Target: S1 motif domain-containing protein

Target sequence: MTKFKCVKSTSSSEYSPKVGDVIEGRIMHVERRGKIEPRILLSKVSDRKDANGNPYFGEGENIPLEGGIWSWEEVK

Starting antibody Fv, numbered sequentially along each chain: VH: EVQLVQSGAEVKKPGESLKISCKGSGYNFAKSWIGWVRQMPGKGLEWMGIIWIGDSDIRYSPSFQGQVTISADKSISTAYLQWSSLKASDTAMYYCARGPGSYVAHHALAYWGQGTLVTVSS VL: QSVLTQPPSVSGAPGQRVTISCTGSSSNIGGGSSVHWYQQLPGTAPKLLIYGNKYRPSGVPDRFSGSKSGTSASLAITGLQSEDEADYYCQSYDELLDTAVFGGGTKLTVL

Structure prediction before any mutation:
């Protein structure tokens, strides 16, 4: 499993991932409306919690690698 | 405390316009989103659309695209739902709501307004 | 017609366990979209009961639980109480419609 570091965050929410946050998963590709998009398939829940104390990202969720609220880069 | 307070009940005739409001408090309104939900009398919940307040990014459910207008004024922490010409079939309870602010809660509605009853009859 | 299918009604006696199903398709639940559940007591706004398939907001007791498998999700209520008599809705996101979608709702009757 690969670690990814947040390199862009456009959310001001105190619960949202920040630049420097690390998540763990693998790259997968999905087809949406004729486009192939890279996404991170999470292998574990995020360390960051929401307002209810629950994980911000769940295991098995897939999130965009880039082009949304956050951008992520692989950590070697 | 997070609160969403909606404008009061409306009684209208077909063909009239209407704009109802949803005022948020107790959180950073401008950095959040508001979803709108219709519930026709005796019926279930229907997702109408969502607005991300900060950049005014609006997404409508296909059934409501072109039928209503969603908007917001972040300077007064208020979202709006608007009809240019009401129909009798628009008679329903309308809720605004927002999520708990996490990815696992994507589009989940954790905080609800009290609802605005709109009655359209001749 | 609801995108997500729920039974119109379910019933149970006090203290028993009931489940409410929510069946979708590959464009929503089957495509990995999370499922959320709402309780609507008569005459009130809906209340978020479960989000992200299985997580409870603060204040929701652990006798409410959720799960997801394949194209379907399930809400389980154990230790059924008369106060649980309400309408229950599932919700997910549909990638083809590019919108959130609700189930048609399930009326729970406590016998």
């Amino acid at each position: 499993m690969t670690k990814f570091k947040c390199v862009k965050s456009t959310s001001s929410s105190e619960y949202s991932p920040k630049v420097g946050d690390v998540i763990e998963g693998r790259i997968m590709h999905v087809e949406r409306r004729g486009k192939i998009e890279p996404r991170i398939l999470l292998s574990k829940v995020s360390d960051r919690k929401d307002a209810n104390g629950n994980p911000y990202f769940g295991e098995g969720e897939n999130i965009p690698l880039e082009g949304g609220i956050w951008s992520w880069e692989e950590v070697k | 405390e997070v609160q969403l307070v909606q404008s009061g009940a409306e009684v209208k005739k077909p063909g009239e316009s209407l704009k109802i409001s949803c005022k948020g408090s107790g959180y950073n309104f401008a950095k959040s989103w508001i979803g709108w939900v219709r519930q026709m009398p005796g019926k279930g919940l229907e997702w109408m659309g969502i607005i991300w307040i900060g950049d005014s990014d609006i997404r409508y459910s296909p059934s409501f695209q072109g039928q209503v207008t969603i908007s917001a004024d972040k300077s007064i922490s208020t979202a709006y739902l608007q009809w240019s010409s009401l129909k009798a079939s628009d008679t329903a309870m309308y809720y605004c709501a927002r999520g708990p602010g996490s990815y696992v809660a994507h589009h989940a509605l954790a905080y609800w307004g009290q609802g605005t009853l709109v009655t359209v009859s001749s | 017609q609801s995108v997500l299918t729920q039974p119109p009604s379910v019933s149970g006696a006090p203290g028993q366990r009931v489940t409410i199903s929510c069946t979708g398709s590959s464009s929503n639940i089957g495509g990995g979209s999370s499922v959320h559940w709402y309780q609507q007591l008569p005459g009130t706004a809906p209340k978020l009961l479960i989000y992200g398939n299985k997580y409870r907001p603060s204040g929701v007791p652990d006798r409410f639980s959720g799960s997801k498998s394949g194209t379907s999700a399930s809400l389980a209520i154990t230790g059924l109480q008369s106060e649980d008599e309400a309408d229950y809705y599932c919700q997910s996101y549909d990638e083809l419609l590019d919108t959130a979608v609700f189930g048609g709702g399930t009326k729970l009757t406590v016998l």

All structures and outcomes described here were predicted rather than measured, and real binding may differ.

## Variant 1: heavy Y103V

Heavy Y103V was predicted to bind far more weakly than the starting design. In CDR-H3, heavy Tyr103 had rested against target Tyr56, Phe57, Ile63 and Trp70, paired backbones with target Tyr56, and hydrogen-bonded to the backbone of target Asn62. The variant could not be placed confidently, perhaps because valine is too short to span this largely hydrophobic patch.

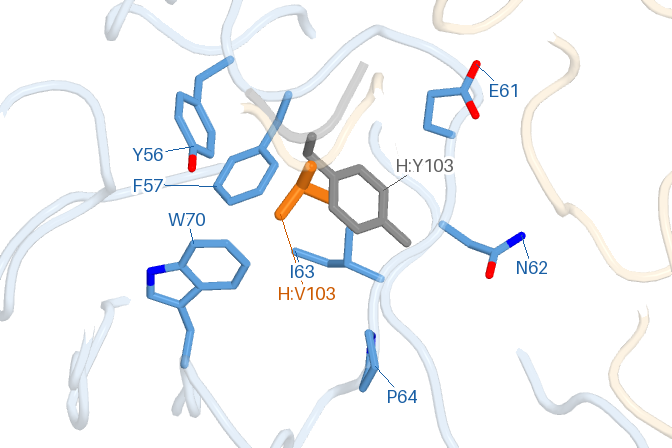
Heavy Y103V is shown with the old side chain gray, the new one orange, and target residues, including Tyr56, Phe57 and Trp70, blue. Here and below, any dashes link polar atoms that lie close in one sampled model; a bond that most other predictions lack is treated as absent in the text.

## Variant 2: heavy S102V / light E95D

The calculation strongly disfavored heavy S102V / light E95D. Heavy Ser102 in CDR-H3 had hydrogen-bonded to target Asp50 and lain against it and Tyr56, while light Glu95 in CDR-L3 had formed a salt bridge with target Arg32. Valine lacks serine's hydroxyl, and aspartate is shorter than glutamate. No reliable pose emerged, and either edit could have been responsible.

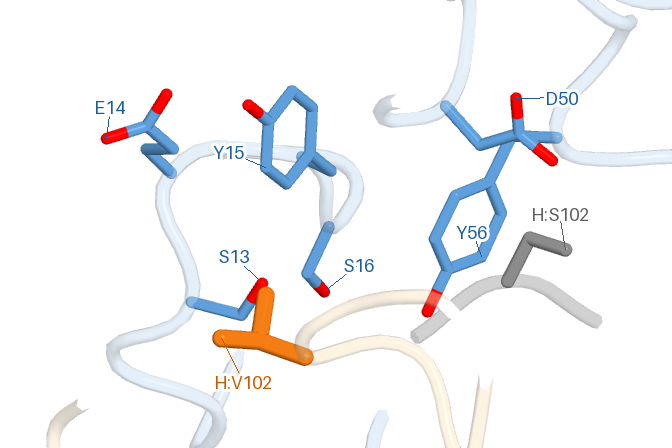
Heavy S102V is laid onto the earlier pose, near target Asp50 and Tyr56.

## Variant 3: heavy Y103I

Heavy Y103I was expected to reduce affinity, and its pose was uncertain. The penalty was milder than with valine, suggesting that extra hydrophobic bulk helped. Still, isoleucine offered neither tyrosine's broad ring for the target's aromatic patch nor a side-chain hydrogen bond.

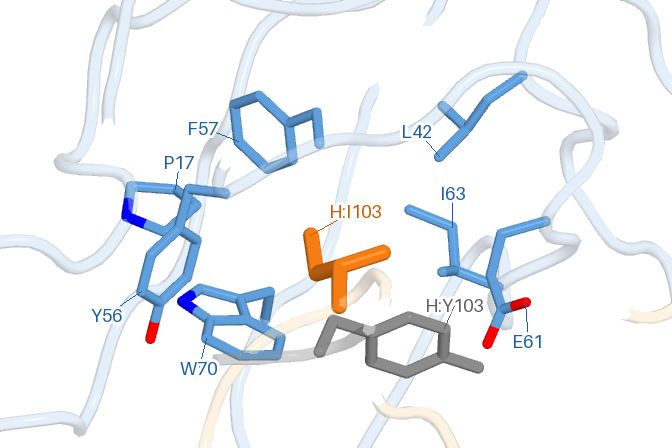
Heavy Y103I appears among target Tyr56, Phe57, Ile63 and Trp70.

## Variant 4: heavy N28E

Heavy N28E left predicted affinity about the same and was not kept. At this CDR-H1 position, asparagine and glutamate both only grazed target Ser12, so the added charge had no evident partner.

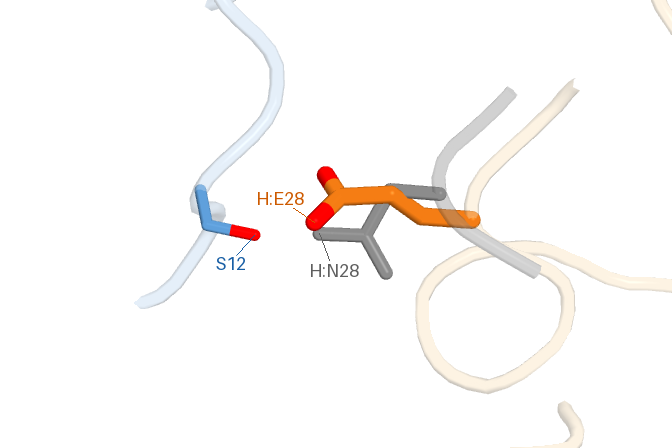
Heavy N28E is drawn beside target Ser12.

## Variant 5: light Y51L

With light Y51L, the antibody was expected to be a much weaker binder. Although a framework residue, light Tyr51 had hydrogen-bonded to target Asp50, Asn52 and Asn54 and leaned on the last of these. Leucine has no polar group to offer that loop, which may explain why no dependable pose was found.

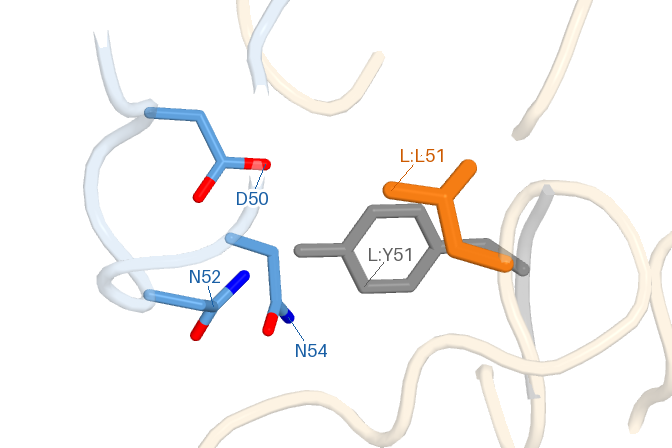
Light Y51L is overlaid on the earlier pose with target Asp50, Asn52 and Asn54.

## Variant 6: light L97Y

The calculation was essentially indifferent to light L97Y, which was not carried forward. Neither side chain made a lasting target contact from this CDR-L3 position, so the ring apparently had nothing to engage.

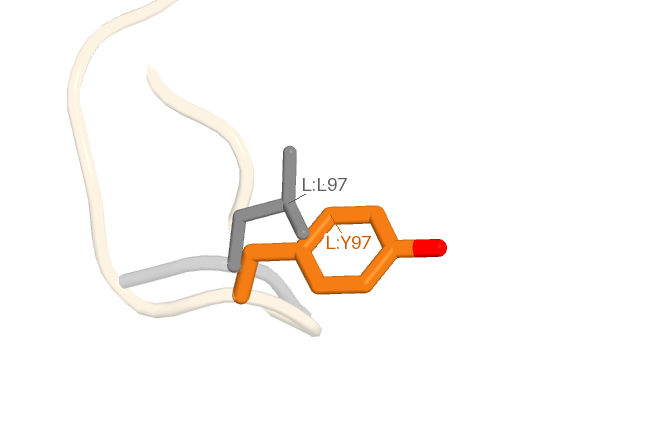
Light L97Y is shown with no target residue near enough to draw.

## Variant 7: heavy P100Y/S102G

Heavy P100Y/S102G was predicted to bind far worse. Heavy Pro100 had only brushed target Asn52, whereas heavy Ser102 had engaged target Asp50 and Tyr56. Removing a proline and adding a glycine could both loosen CDR-H3, but without a trustworthy pose or separate edits, the cause remained open.

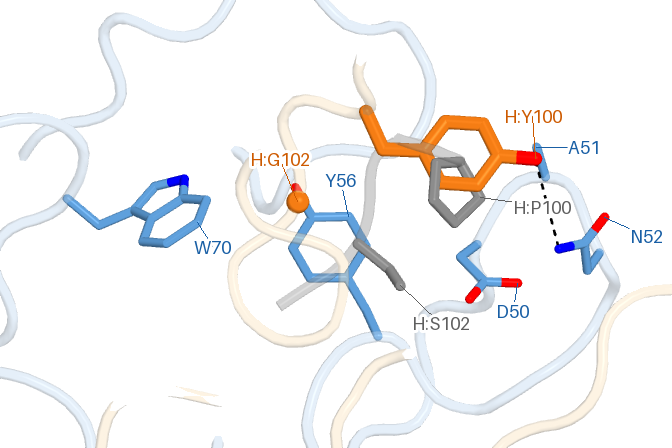
Heavy P100Y/S102G appears with target Asp50, Asn52 and Tyr56.

## Variant 8: heavy K31R

Heavy K31R was expected to bind about as well as the starting design and was not retained. The edit preserved a positive charge in CDR-H1, and arginine, like lysine, made only glancing contact with target Ser12.

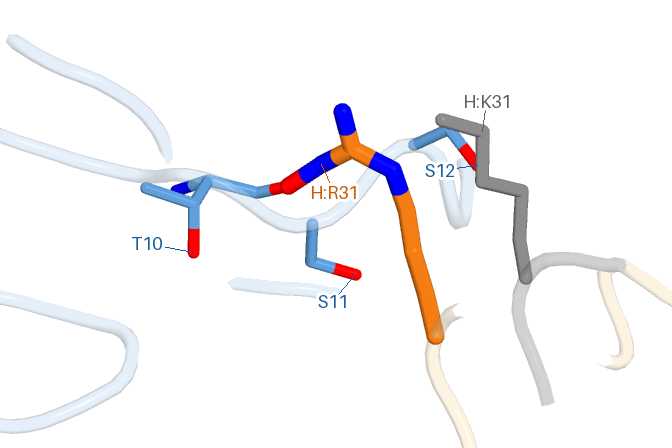
Heavy K31R is drawn near target Thr10, Ser11 and Ser12.

## Variant 9: light Y51S/S58H

Light Y51S/S58H was expected to reduce affinity sharply. Light Tyr51 had bonded to target Asp50, Asn52 and Asn54, and light Ser58 in CDR-L2 had held target Asn52 through both backbone and side chain. The variant gave no credible pose. Serine may have been too short to replace tyrosine, or histidine too bulky to replace serine.

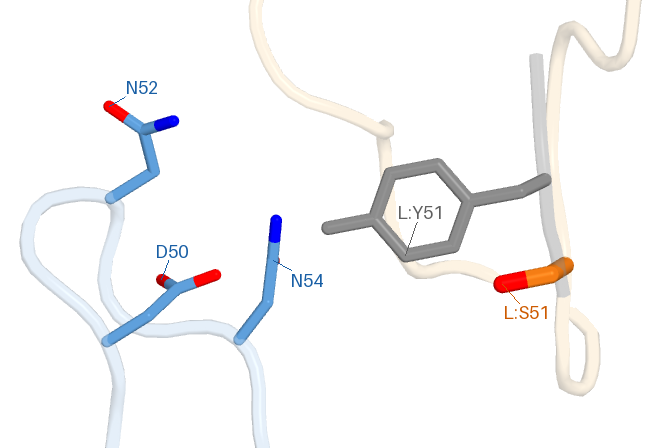
Light Y51S is shown beside target Asp50, Asn52 and Asn54.

## Variant 10: heavy H106R

Heavy H106R was predicted to bind far more tightly and replaced the starting design as the running best. In CDR-H3, heavy His106 had made no steady contact. Arginine, longer and reliably charged, formed a salt bridge with target Glu61 and lay against target Tyr15.

Target Glu14 also gained a backbone pairing with heavy Lys31, a hydrogen bond from heavy Ser32 and a salt bridge with heavy Arg98. The benefit therefore seemed to extend beyond the edited side chain.

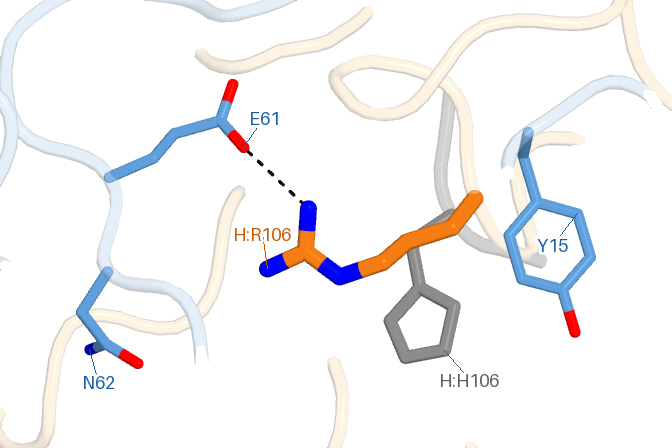
Heavy H106R appears with target Tyr15, Glu61 and Asn62.

## Variant 11: heavy S32D/G99A

Against the new running best, heavy S32D/G99A was strongly disfavored by the calculation. In CDR-H1, heavy Asp32 lost serine's hydrogen bond to target Glu14, plausibly through charge repulsion, and heavy Ala99 in CDR-H3 lost glycine's faint contact with it. The pose shifted: heavy Pro100 and Ser102 met target Tyr15, but heavy Lys31 released target Glu14 and heavy Ser102 left target Asp50. Neither edit was tested alone.

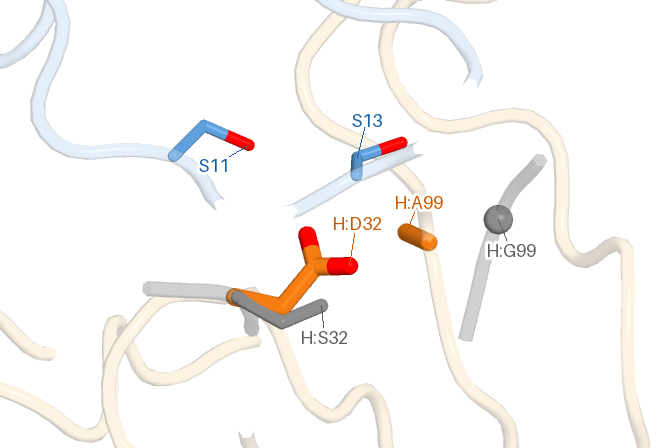
Heavy S32D/G99A is shown near target Ser11 and Ser13, with the old binder laid onto the new pose.

## Variant 12: heavy D55E / light S34N

Heavy D55E / light S34N was expected to enhance affinity, and both edits were carried forward. In CDR-H2, heavy Glu55 hydrogen-bonded to target Ser11, where aspartate had lacked a stable partner. In CDR-L1, light Asn34 kept serine's hydrogen bond to target Glu61 and added packing against it. Heavy Lys31 also settled against target Ser12, and heavy Tyr103 against target Glu61. Longer reach may have helped at either edited site.

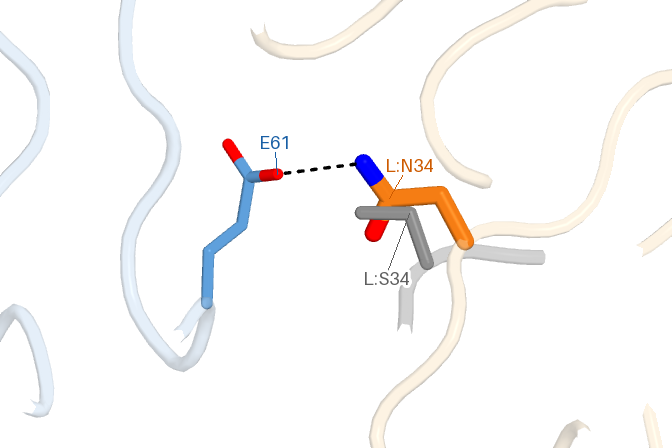
Light S34N is drawn beside target Glu61.

## Variant 13: heavy E55I/Y103M

Much weaker binding was predicted for heavy E55I/Y103M. Isoleucine gave up the hydrogen bond to target Ser11. Heavy Met103 kept the backbone pairing and touched target Pro17, Tyr56 and Phe57, but lost Glu61, Asn62, Ile63 and Trp70. Target Tyr15 exchanged heavy Trp52 and Arg106 for other heavy-chain partners. Although the edits were not separated, the result fitted the earlier preference for tyrosine at heavy position 103.

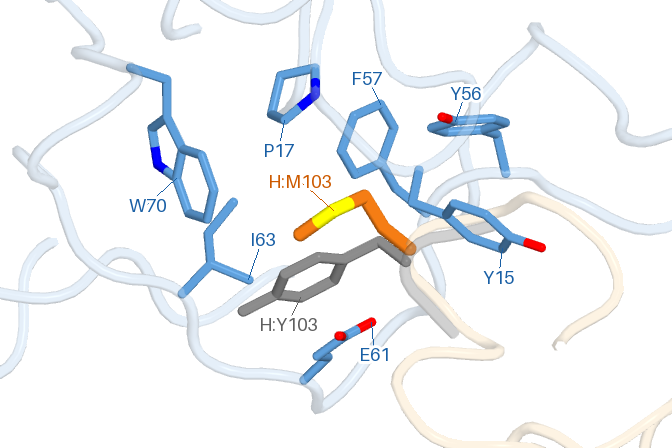
Heavy Y103M appears among target Pro17, Tyr56, Phe57 and Trp70.

## Variant 14: heavy K31Y/S102G

Heavy K31Y/S102G was expected to be a far weaker binder. Heavy Tyr31 still lay against target Ser12 but lacked the backbone bond to target Glu14. Heavy Gly102 lost serine's packing on target Asp50 and Tyr56, leaving only faint contacts, and heavy Trp52 lost its hydrogen bond to target Tyr15. Any of these losses could have contributed.

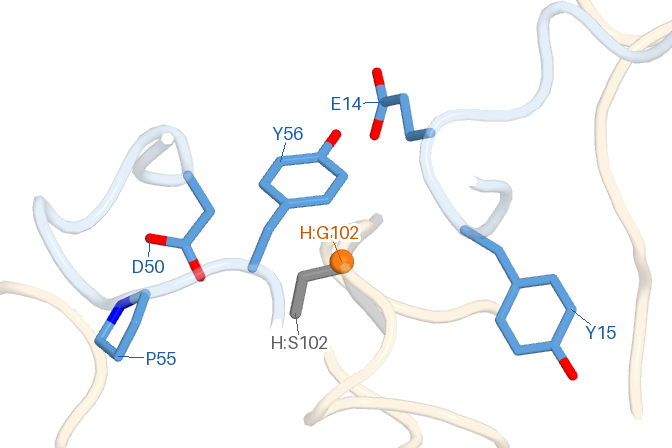
Heavy S102G is shown with target Glu14, Tyr15, Asp50 and Tyr56.

## Variant 15: heavy W52A

Predicted affinity was about unchanged by heavy W52A, and the running best kept its tryptophan. This CDR-H2 residue had hydrogen-bonded to and packed against target Tyr15. Alanine did neither, and heavy Lys31 also lost its packing on target Ser12. The contacts did not explain why these losses cost so little.

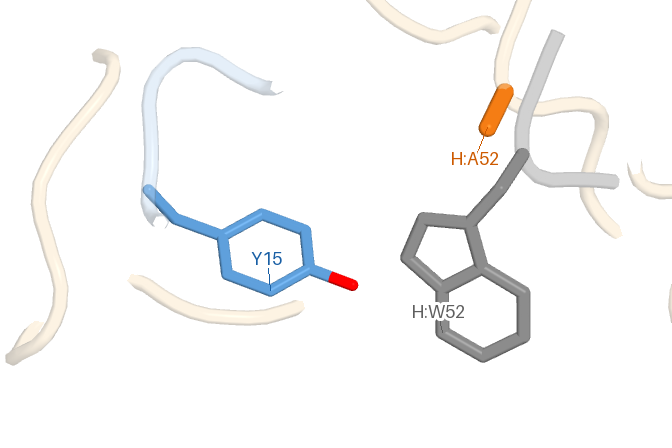
Heavy W52A is drawn next to target Tyr15.

## Variant 16: heavy W33A/G54A

The calculation favored heavy W33A/G54A, which became the running best. Heavy Trp33 in CDR-H1 had pressed against target Tyr15, which alanine scarcely reached. In CDR-H2, heavy Ala54 met target Ser13, where glycine had made no steady contact.

Heavy Glu55 gained packing on target Ser11 and Ile69. Target Tyr15 acquired a hydrogen bond with the heavy Gly99 backbone, while losing its bond to heavy Trp52 and its packing with heavy Arg106. Removing bulk may have let the loops settle, or the new methyl group may have filled a gap.

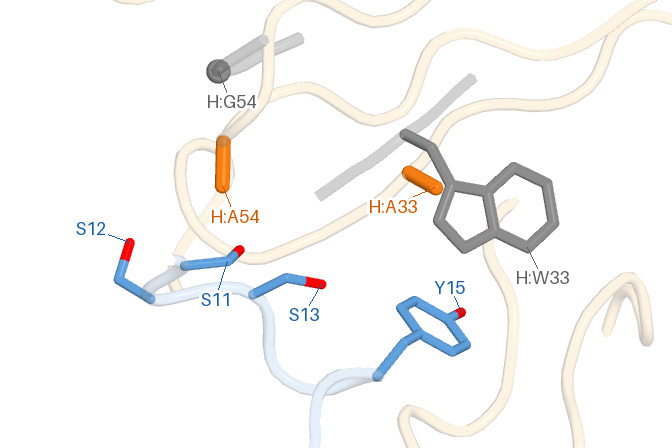
Heavy W33A/G54A appears with target Ser11, Ser12, Ser13 and Tyr15.

## Variant 17: heavy G99S/S102T

Heavy G99S/S102T was predicted to bind worse. Heavy Ser99 lost glycine's backbone hydrogen bond to target Tyr15, while heavy Thr102 kept contact with target Tyr56 and added Asp50. This stretch of CDR-H3 may tolerate little extra bulk, though the effects of the two edits could not be told apart.

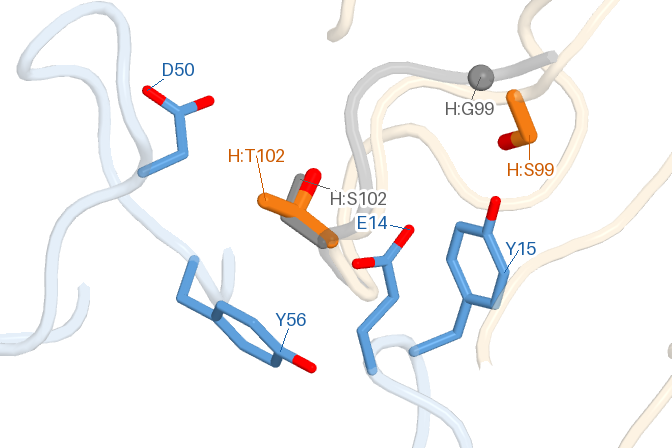
Heavy G99S/S102T is shown near target Glu14, Tyr15, Asp50 and Tyr56.

## Variant 18: heavy V104Y / light E95D

Heavy V104Y / light E95D was expected to reduce affinity greatly. In CDR-H3, heavy Val104 had paired backbones with target Tyr56 and packed against it; tyrosine instead lay on target Phe57, Gly58 and Glu61. Light Asp95 lost glutamate's salt bridges to target Arg32 and Arg39, probably for lack of reach. Heavy Arg106 regained target Tyr15, but heavy Glu55 lost its packing on target Ser11. Either edit could have caused the decline.

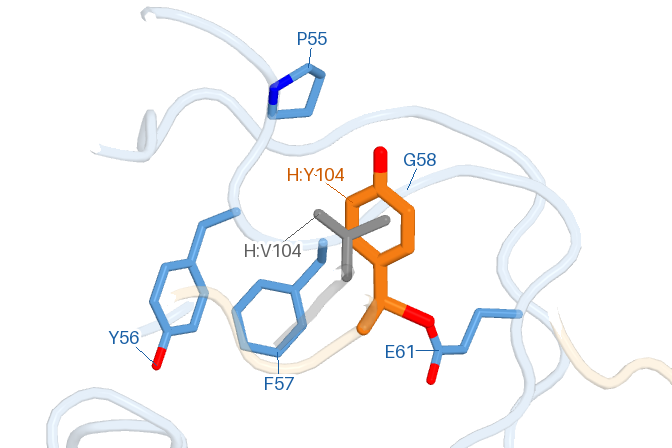
Heavy V104Y is drawn with target Tyr56, Phe57, Gly58 and Glu61.

## The resulting design

The best design overall was variant 16, carrying heavy W33A/G54A/D55E/H106R and light S34N. It was predicted to bind far more tightly than the start, with a confidently modelled interface.

Final sequence: VH: EVQLVQSGAEVKKPGESLKISCKGSGYNFAKSAIGWVRQMPGKGLEWMGIIWIAESDIRYSPSFQGQVTISADKSISTAYLQWSSLKASDTAMYYCARGPGSYVARHALAYWGQGTLVTVSS VL: QSVLTQPPSVSGAPGQRVTISCTGSSSNIGGGSNVHWYQQLPGTAPKLLIYGNKYRPSGVPDRFSGSKSGTSASLAITGLQSEDEADYYCQSYDELLDTAVFGGGTKLTVL

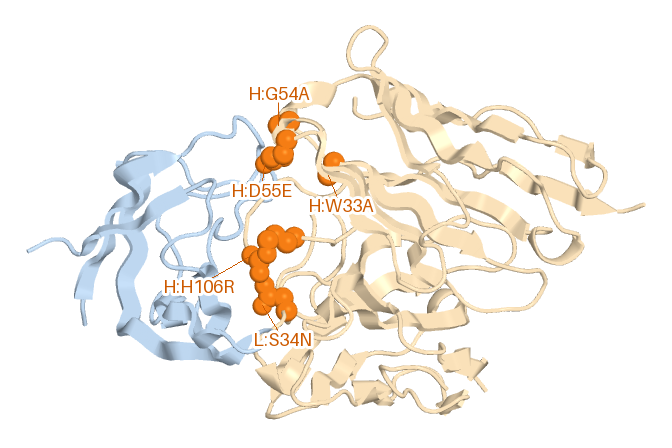
The whole final complex is shown with the target pale blue, the binder pale orange, and side chains that differ from the start as orange spheres.

The predictions favored two tyrosine anchors: heavy Tyr103 on the target patch of Tyr56, Phe57, Ile63 and Trp70, and light Tyr51 on the polar target loop of Asp50, Asn52 and Asn54. Heavy Val104 and light Ser58 added hydrogen bonds beside them.

Around these anchors, the calculation preferred complementary side chains with enough reach, most clearly heavy Arg106 opposite target Glu61. The best model also set light Asn34 against target Glu61, light Glu95 and Asp98 against the target's Arg32, Arg33 and Arg39 cluster, heavy Ser32 and Arg98 against target Glu14, and heavy Glu55 against target Ser11. Alanines at heavy positions 33 and 54 were favored as a pair.

The clearest thing to avoid, by these predictions, was an aliphatic replacement for either anchor. Paired edits also argued, less directly, against changing heavy Gly99 or Ser102, enlarging heavy Val104, shortening light Glu95, or placing an acid at heavy position 32 beside target Glu14.